The target is a JAB domain-containing protein from Bradymonadales.

Target sequence: MSASSKTIDARWTPALLNELTRWVSRAYPEEGCGLILQGEGDAWRFHGCENVADKYHRLDPEQYPRTARDFYMIDPMEFVRADERGEALAVIVHSHPDVGDYFSAEDIAAATFPRDSDDEPLEPIYPDTDYLVVSVRKGKADGATLFRFDEERGEFASVKRFTEQELTGSAAPVA

Starting nanobody, numbered sequentially like the target: DVQLQASGGGSVQAGGSLRLSCVASQNISIFIGVGWYRQVPGSQRERVALIKGDRIIYAGSVEGRFTISRDNAKNSIYLQMNNLKPEDSAVYYCRASAVGHYWGQGTQVTVSS

This is the structural model for those sequences.
Amino acid sequence: MSASSKTIDARWTPALLNELTRWVSRAYPEEGCGLILQGEGDAWRFHGCENVADKYHRLDPEQYPRTARDFYMIDPMEFVRADERGEALAVIVHSHPDVGDYFSAEDIAAATFPRDSDDEPLEPIYPDTDYLVVSVRKGKADGATLFRFDEERGEFASVKRFTEQELTGSAAPVA
Amino acid sequence: DVQLQASGGGSVQAGGSLRLSCVASQNISIFIGVGWYRQVPGSQRERVALIKGDRIIYAGSVEGRFTISRDNAKNSIYLQMNNLKPEDSAVYYCRASAVGHYWGQGTQVTVSS
């Protein structure tokens, strides 16, 4: 039975939300990260990724001044492997330890092409990809916000919020 | 483990040419944005040339003299610099963008008058 729910995308299942939440929460007090990949039949799956920010920071702290405590980086080979599997990038997921689920200036910079000045319009590297930010406080997820680039406003905007219950509640089937 | 290695810098007289290369340790086809930046000590790093998907942007000071290109088969990004001027002297850095931004180590270009 195909029940059409126009209020939320059905691919945001409790199981998916539980899985991504557990993955990023384990990184606390660092930022956790991963990808929601779209495969055959437009199905979504979560792929947890290592946050490699500390690796690049140790390699060159002047070029990469931030660490995994306040930044995330995903090894580009994750995207090569997803492409080789025929999977499209639907959502990039990361967590913010102890600061909330807002889309920061650093998140915006990572998601957009470099600009010459703040007067230059923002241009997303992946215009069809959403960003989910999970708030993790003292090791526990307490909410998440989904961000999408709004072409008319020229900025990322919140398009969906998830409660703590939706992120960490039972993965048991819904009624 | 993507690393970018820039090379091809050196000393040249004004009016001369150099070609910078930036070789990635891994497949660069996934990088939608690639570019070259330069920095004079004590100043901010400035954008020189950028490929954004299928578009190319140059700084006004180098337009017509510099050409950025990429060769995905060789995992390489290039900057052909012609008609060099002393004000082009700087350390040049390559940059690649996917989720996040990745930098090469710099290569020095020195243009004598």

All structures and effects on binding described here are computational predictions, not measurements.

The first step is R55I+Y102R, and in its presence predicted binding appears greatly diminished. In the starting binder, R55 in CDR2 forms a salt bridge with target E123, while Y102 in CDR3 rests against target Y56, M73 and P76 and hydrogen-bonds to the I74 backbone. The variant cannot be placed reliably on the target, so there are no new contacts to compare. Arginine may suit that largely nonpolar patch poorly, but this step cannot separate the two swaps. Neither is kept.

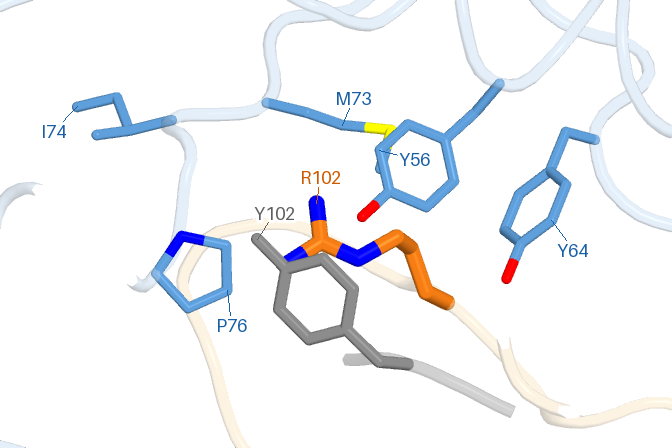
Y102R beside target Y56, Y64, M73, I74 and P76, with the old side chain in gray, the new one in orange and target residues in blue. The close-ups each come from a single predicted structure, whose polar contacts are dashed; the description keeps to bonds found in a majority of the models.

After G53S, predicted affinity is essentially unchanged. This CDR2 glycine only grazes target F113, and serine finds no lasting contact, probably because it is too short to reach a partner. The starting design remains the current lead.

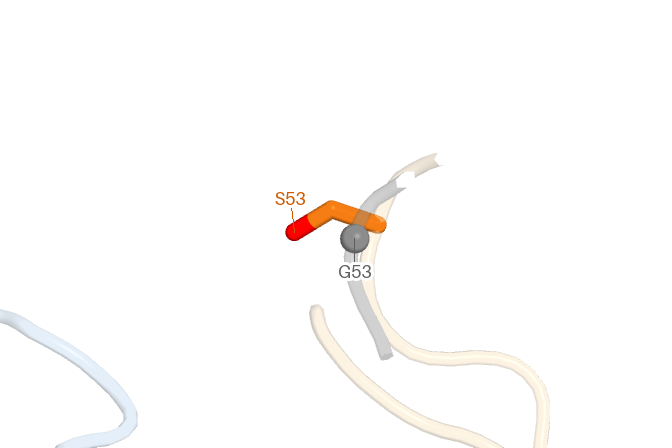
G53S, with no target residue near enough to be drawn.

The model estimates that S97H boosts binding. The CDR3 serine only brushes target I125, whereas histidine lies against target P114, which binder R95 stops packing against. Binder H101 also gains a hydrogen bond to the target's A110 backbone. A flat imidazole is a natural partner for a proline ring and may seat CDR3 more snugly. This variant becomes the current lead.

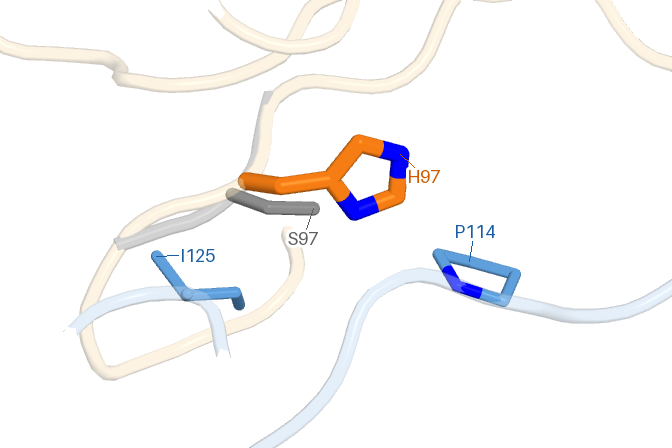
S97H with target P114 and I125.

The G33Q+R95I+Y102F variant's predicted affinity decreases. In CDR1, Q33 presses on target F113, which glycine had only skimmed. In CDR3, I95 gives up arginine's faint touch on target P114, and F102 keeps the tyrosine's packing but lacks its hydrogen bond to target I74. Binder I30 also comes away from target P76 and V80, and binder I32 from F113. The new bulk at 33 may displace CDR1, though no swap is tested alone. All three are dropped.

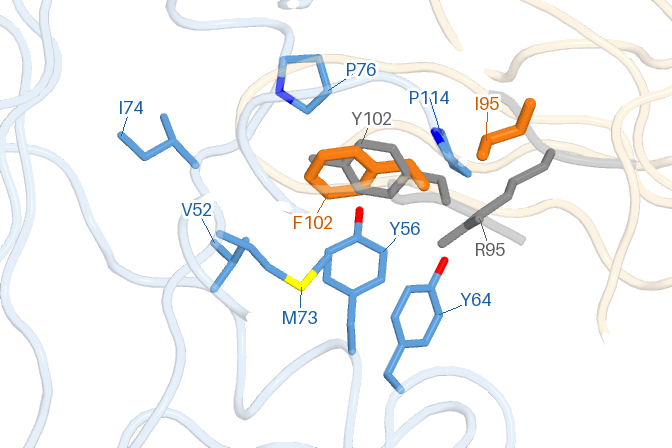
Y102F and R95I with target residues including Y56, M73, I74, P76 and P114.

With I32P+V99Q+Y102W in place, the binder is predicted to bind better. In CDR3, V99 had sat among target F79, I92 and Y126. Glutamine keeps that packing and reaches further, hydrogen-bonding to target Y72 and Y131, which suggests a greasy pocket with tyrosine hydroxyls available to an amide. W102 covers target Y56, M73 and P76 without the bond to I74, so that bond appears dispensable. In CDR1, P32 holds target I125 and Y126 but releases F113. Binder G100 gains a backbone hydrogen bond with target A110, while binder K52 loses its salt bridge to target E120. The credit belongs to the set, and all three swaps enter the current lead.

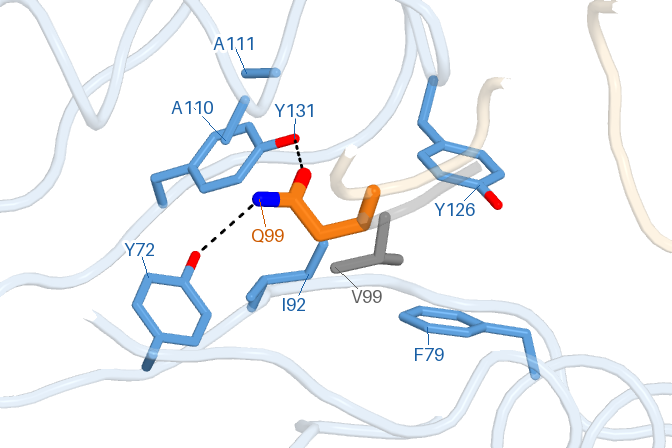
V99Q with target Y72, F79, I92, A110, A111, Y126 and Y131.

In the presence of G53K+I56P, predicted binding appears enhanced. Neither CDR2 position had a lasting contact. Now K53 just reaches target F113, I125 and P127, P56 still has no partner, and binder K52 recovers its salt bridge with target E120. Proline may stiffen the loop, and lysine may suit the nearby acidic residues, but the contacts explain the gain only weakly. Both swaps are carried forward.

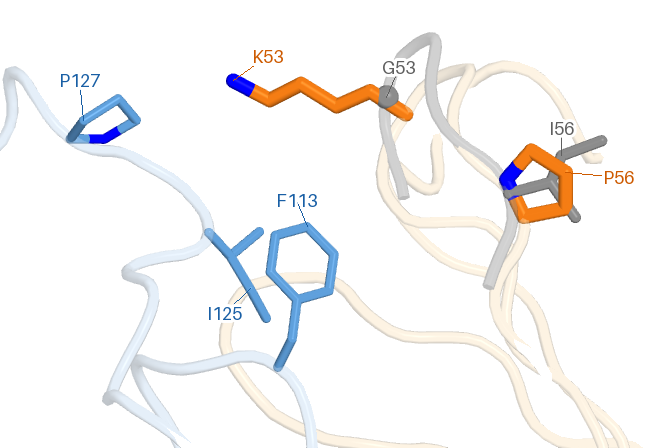
G53K and I56P with target F113, I125 and P127.

Predicted affinity after R55N is about the same. The binder's arginine had paired with target E123, and the shorter, neutral asparagine makes no stable contact. That bridge seems expendable, perhaps because binder K52 also pairs with E123. It also suggests that Y102R was the likelier problem in the first step. The current lead stands.

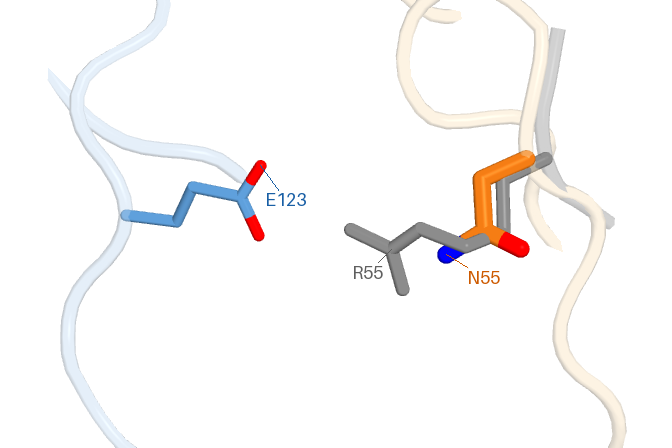
R55N with target E123.

The model estimates that I57L does not appreciably change binding. Isoleucine and leucine both just graze target E120 from CDR2, so rearranging the branching of this peripheral side chain probably matters little. The swap is not kept.

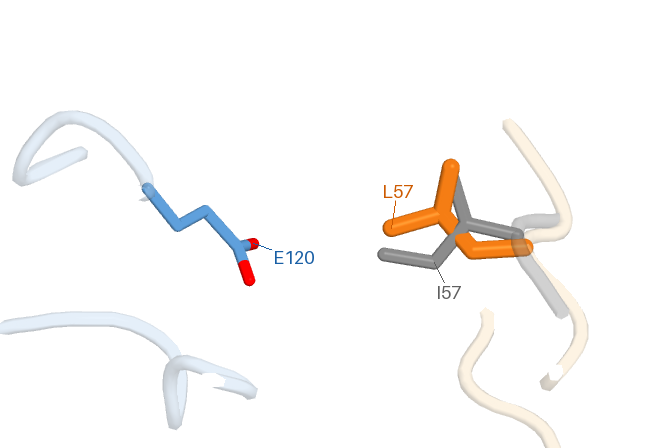
I57L with target E120.

The H101Y variant's predicted affinity is maintained. In CDR3, histidine had hydrogen-bonded to the target backbone at A109 and T112 and leaned on P114. Tyrosine instead settles against target Y64 and F71, and binder G100 loses its bond with target A110. New aromatic packing seems to offset the lost polar contacts. The current lead keeps histidine.

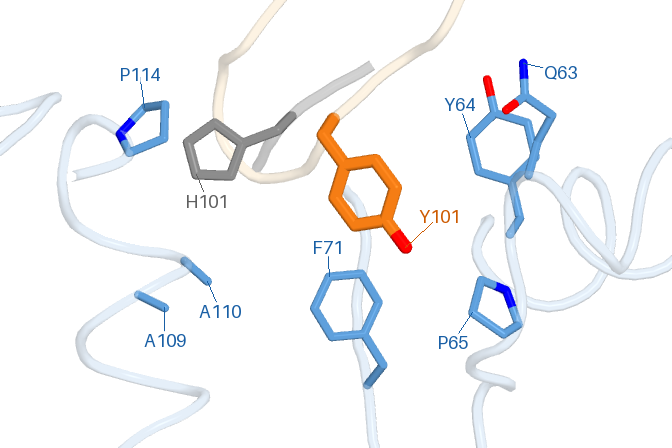
H101Y with target residues including Y64, F71, A109, A110 and P114.

With R55K in place, the binder is expected to bind about as well as the current lead. Lysine preserves the charge but does not hold arginine's salt bridge to target E123. As with asparagine, the loss carries no evident cost. R55 stays.

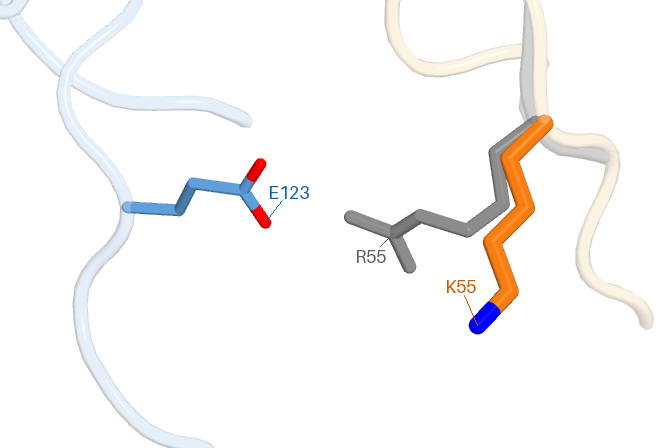
R55K with target E123.

In the presence of G33F, predicted binding appears sharply diminished. Where glycine scarcely met target F113, phenylalanine packs against both F113 and P114. Yet binder P32 loses target Y126, and binder R47 and K52 both lose their salt bridges to target E120. The ring probably acts as a wedge, making local contacts while prying neighboring ones apart. This single swap strengthens the suspicion raised by G33Q, and the current lead keeps glycine.

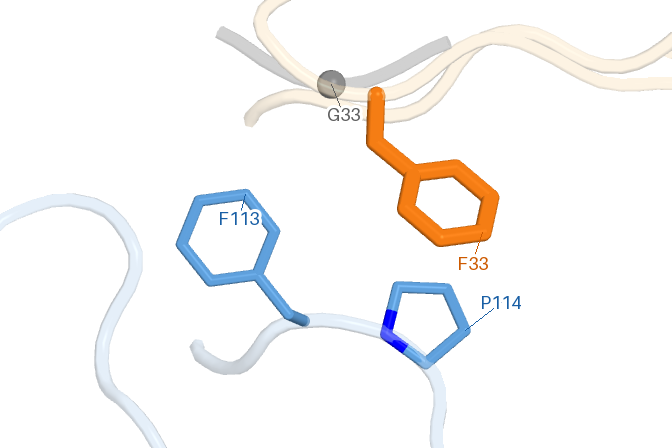
G33F with target F113 and P114.

After Q26W, predicted affinity is effectively unchanged. The CDR1 glutamine lies on target M77, and tryptophan spreads across both M77 and P76. Meanwhile binder I30 leaves P76, and framework R45 loses its hydrogen bond to target Q63. The larger ring appears to redistribute contact without a net benefit, and it is not adopted.

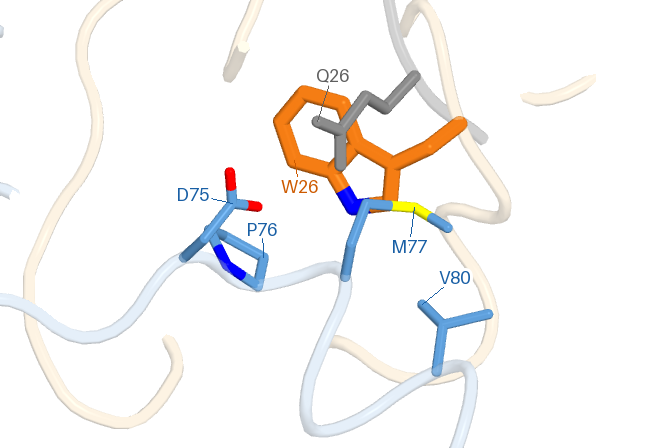
Q26W with target D75, P76, M77 and V80.

The model estimates that I30V+F31V+A98I leaves binding much as it was. Both shortened CDR1 side chains lose target P76: V30 lies on V80 and D83, while V31 has no regular partner. In CDR3, alanine had made only light contacts, but I98 packs against target P76 and F79 and forms a backbone hydrogen bond to Y126. CDR3 may be replacing the nonpolar cover that CDR1 gives up. The current lead is retained.

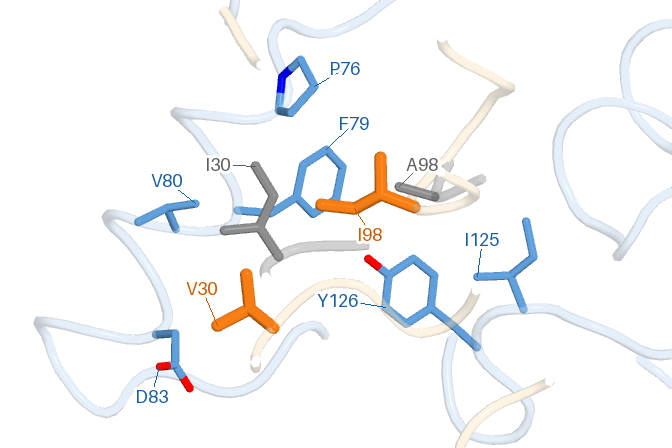
A98I and I30V with target P76, F79, V80, D83, I125 and Y126.

The P32D+L50E+G100I variant's predicted affinity falls. D32 keeps proline's contacts with target I125 and Y126 and adds a hydrogen bond to Y126. In CDR2, E50 rests on target P114, which leucine had only brushed. I100 trades glycine's backbone bond with target A110 for packing on Y56 and M73. The whole binder shifts, its V2 losing target Y56 and P76 and its Q26 losing M77. Either acidic groups against nonpolar surface or bulk at 100 could be responsible. None of the swaps is kept.

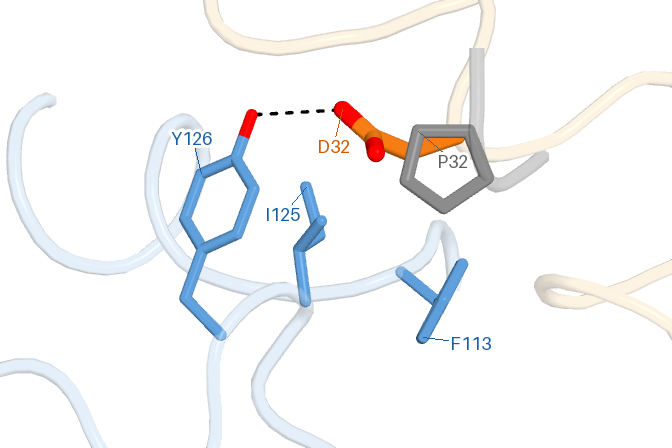
P32D with target F113, I125 and Y126.

With Q26D+G33L in place, the binder is predicted to bind far worse. D26 still touches target M77 but brings a negative charge close to target D75. L33 fills the space by target F113 and P114, and, as with phenylalanine, binder P32 loses target Y126 and binder K52 loses target E120. That repeated pattern points to crowding at 33, with charge repulsion possibly adding to it. The current lead is unchanged.

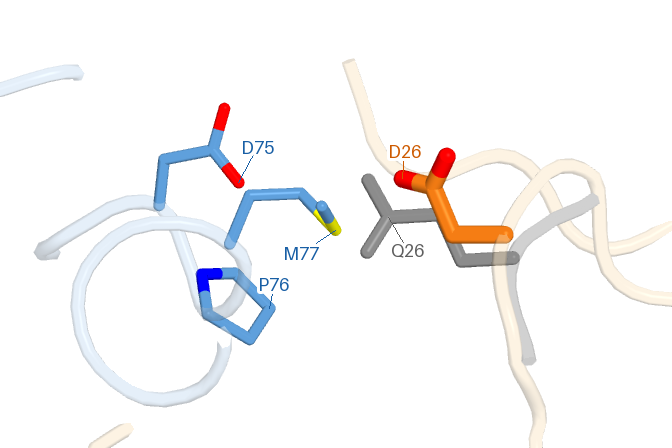
Q26D with target D75, P76 and M77.

In the presence of F31Y+K52G+G100D, predicted binding appears diminished. Y31 sits on target P76 just as phenylalanine did. Removing the lysine at 52 costs the salt bridges to target E120 and E123 and most of the contact with F113. D100 meets target M73 instead of bonding with A110, and neighboring binder Q99 loses its hydrogen bonds to target Y72 and Y131. Losses in both CDR2 and CDR3 could explain the decline, and the swaps are discarded.

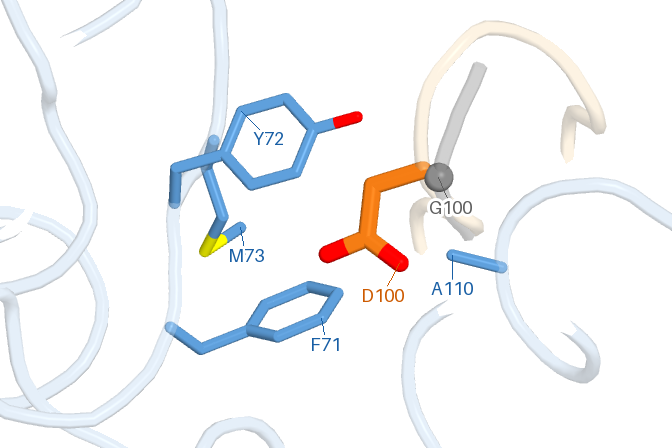
G100D with target F71, Y72, M73 and A110.

The best design overall carries I32P+G53K+I56P+S97H+V99Q+Y102W. It has a confidently modelled interface and is predicted to bind far better than the starting nanobody.

Final sequence: DVQLQASGGGSVQAGGSLRLSCVASQNISIFPGVGWYRQVPGSQRERVALIKKDRPIYAGSVEGRFTISRDNAKNSIYLQMNNLKPEDSAVYYCRAHAQGHWWGQGTQVTVSS

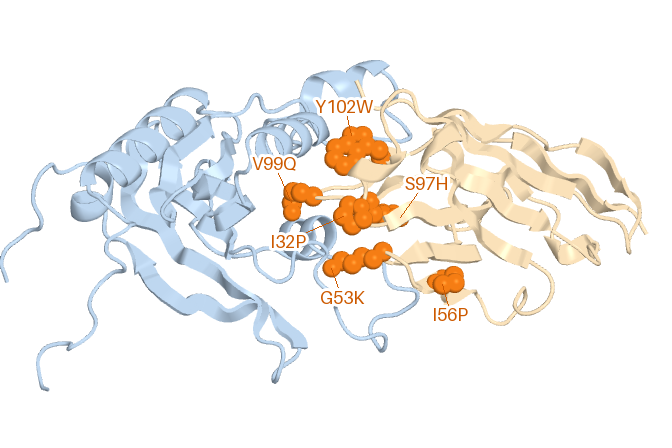
The final complex, with the target in pale blue, the binder in pale orange and the side chains that differ from the start as orange spheres.

The predictions favor a binder anchored through CDR3: histidine at 97 against target P114, glutamine at 99 reaching past target F79, I92 and Y126 to Y72 and Y131, and a large aromatic at 102 over target Y56, M73 and P76. Of these, only histidine's benefit is seen in isolation. Nonpolar side chains at binder 30 to 32 cover target P76, V80, I125 and Y126, while basic ones at 47 and 52 meet the acidic patch around target E120. The lysine at 53 and proline at 56 are favored as a pair. Binder positions 55, 57 and 101 tolerate the single swaps tried.

The predictions argue most clearly against bulk at binder 33, where every replacement of glycine accompanies a decline. With less certainty, because the evidence comes from combined swaps, they also favor keeping G100 and K52, avoiding arginine at 102, and keeping acidic side chains away from target D75 and the nonpolar surface around P114 and I125.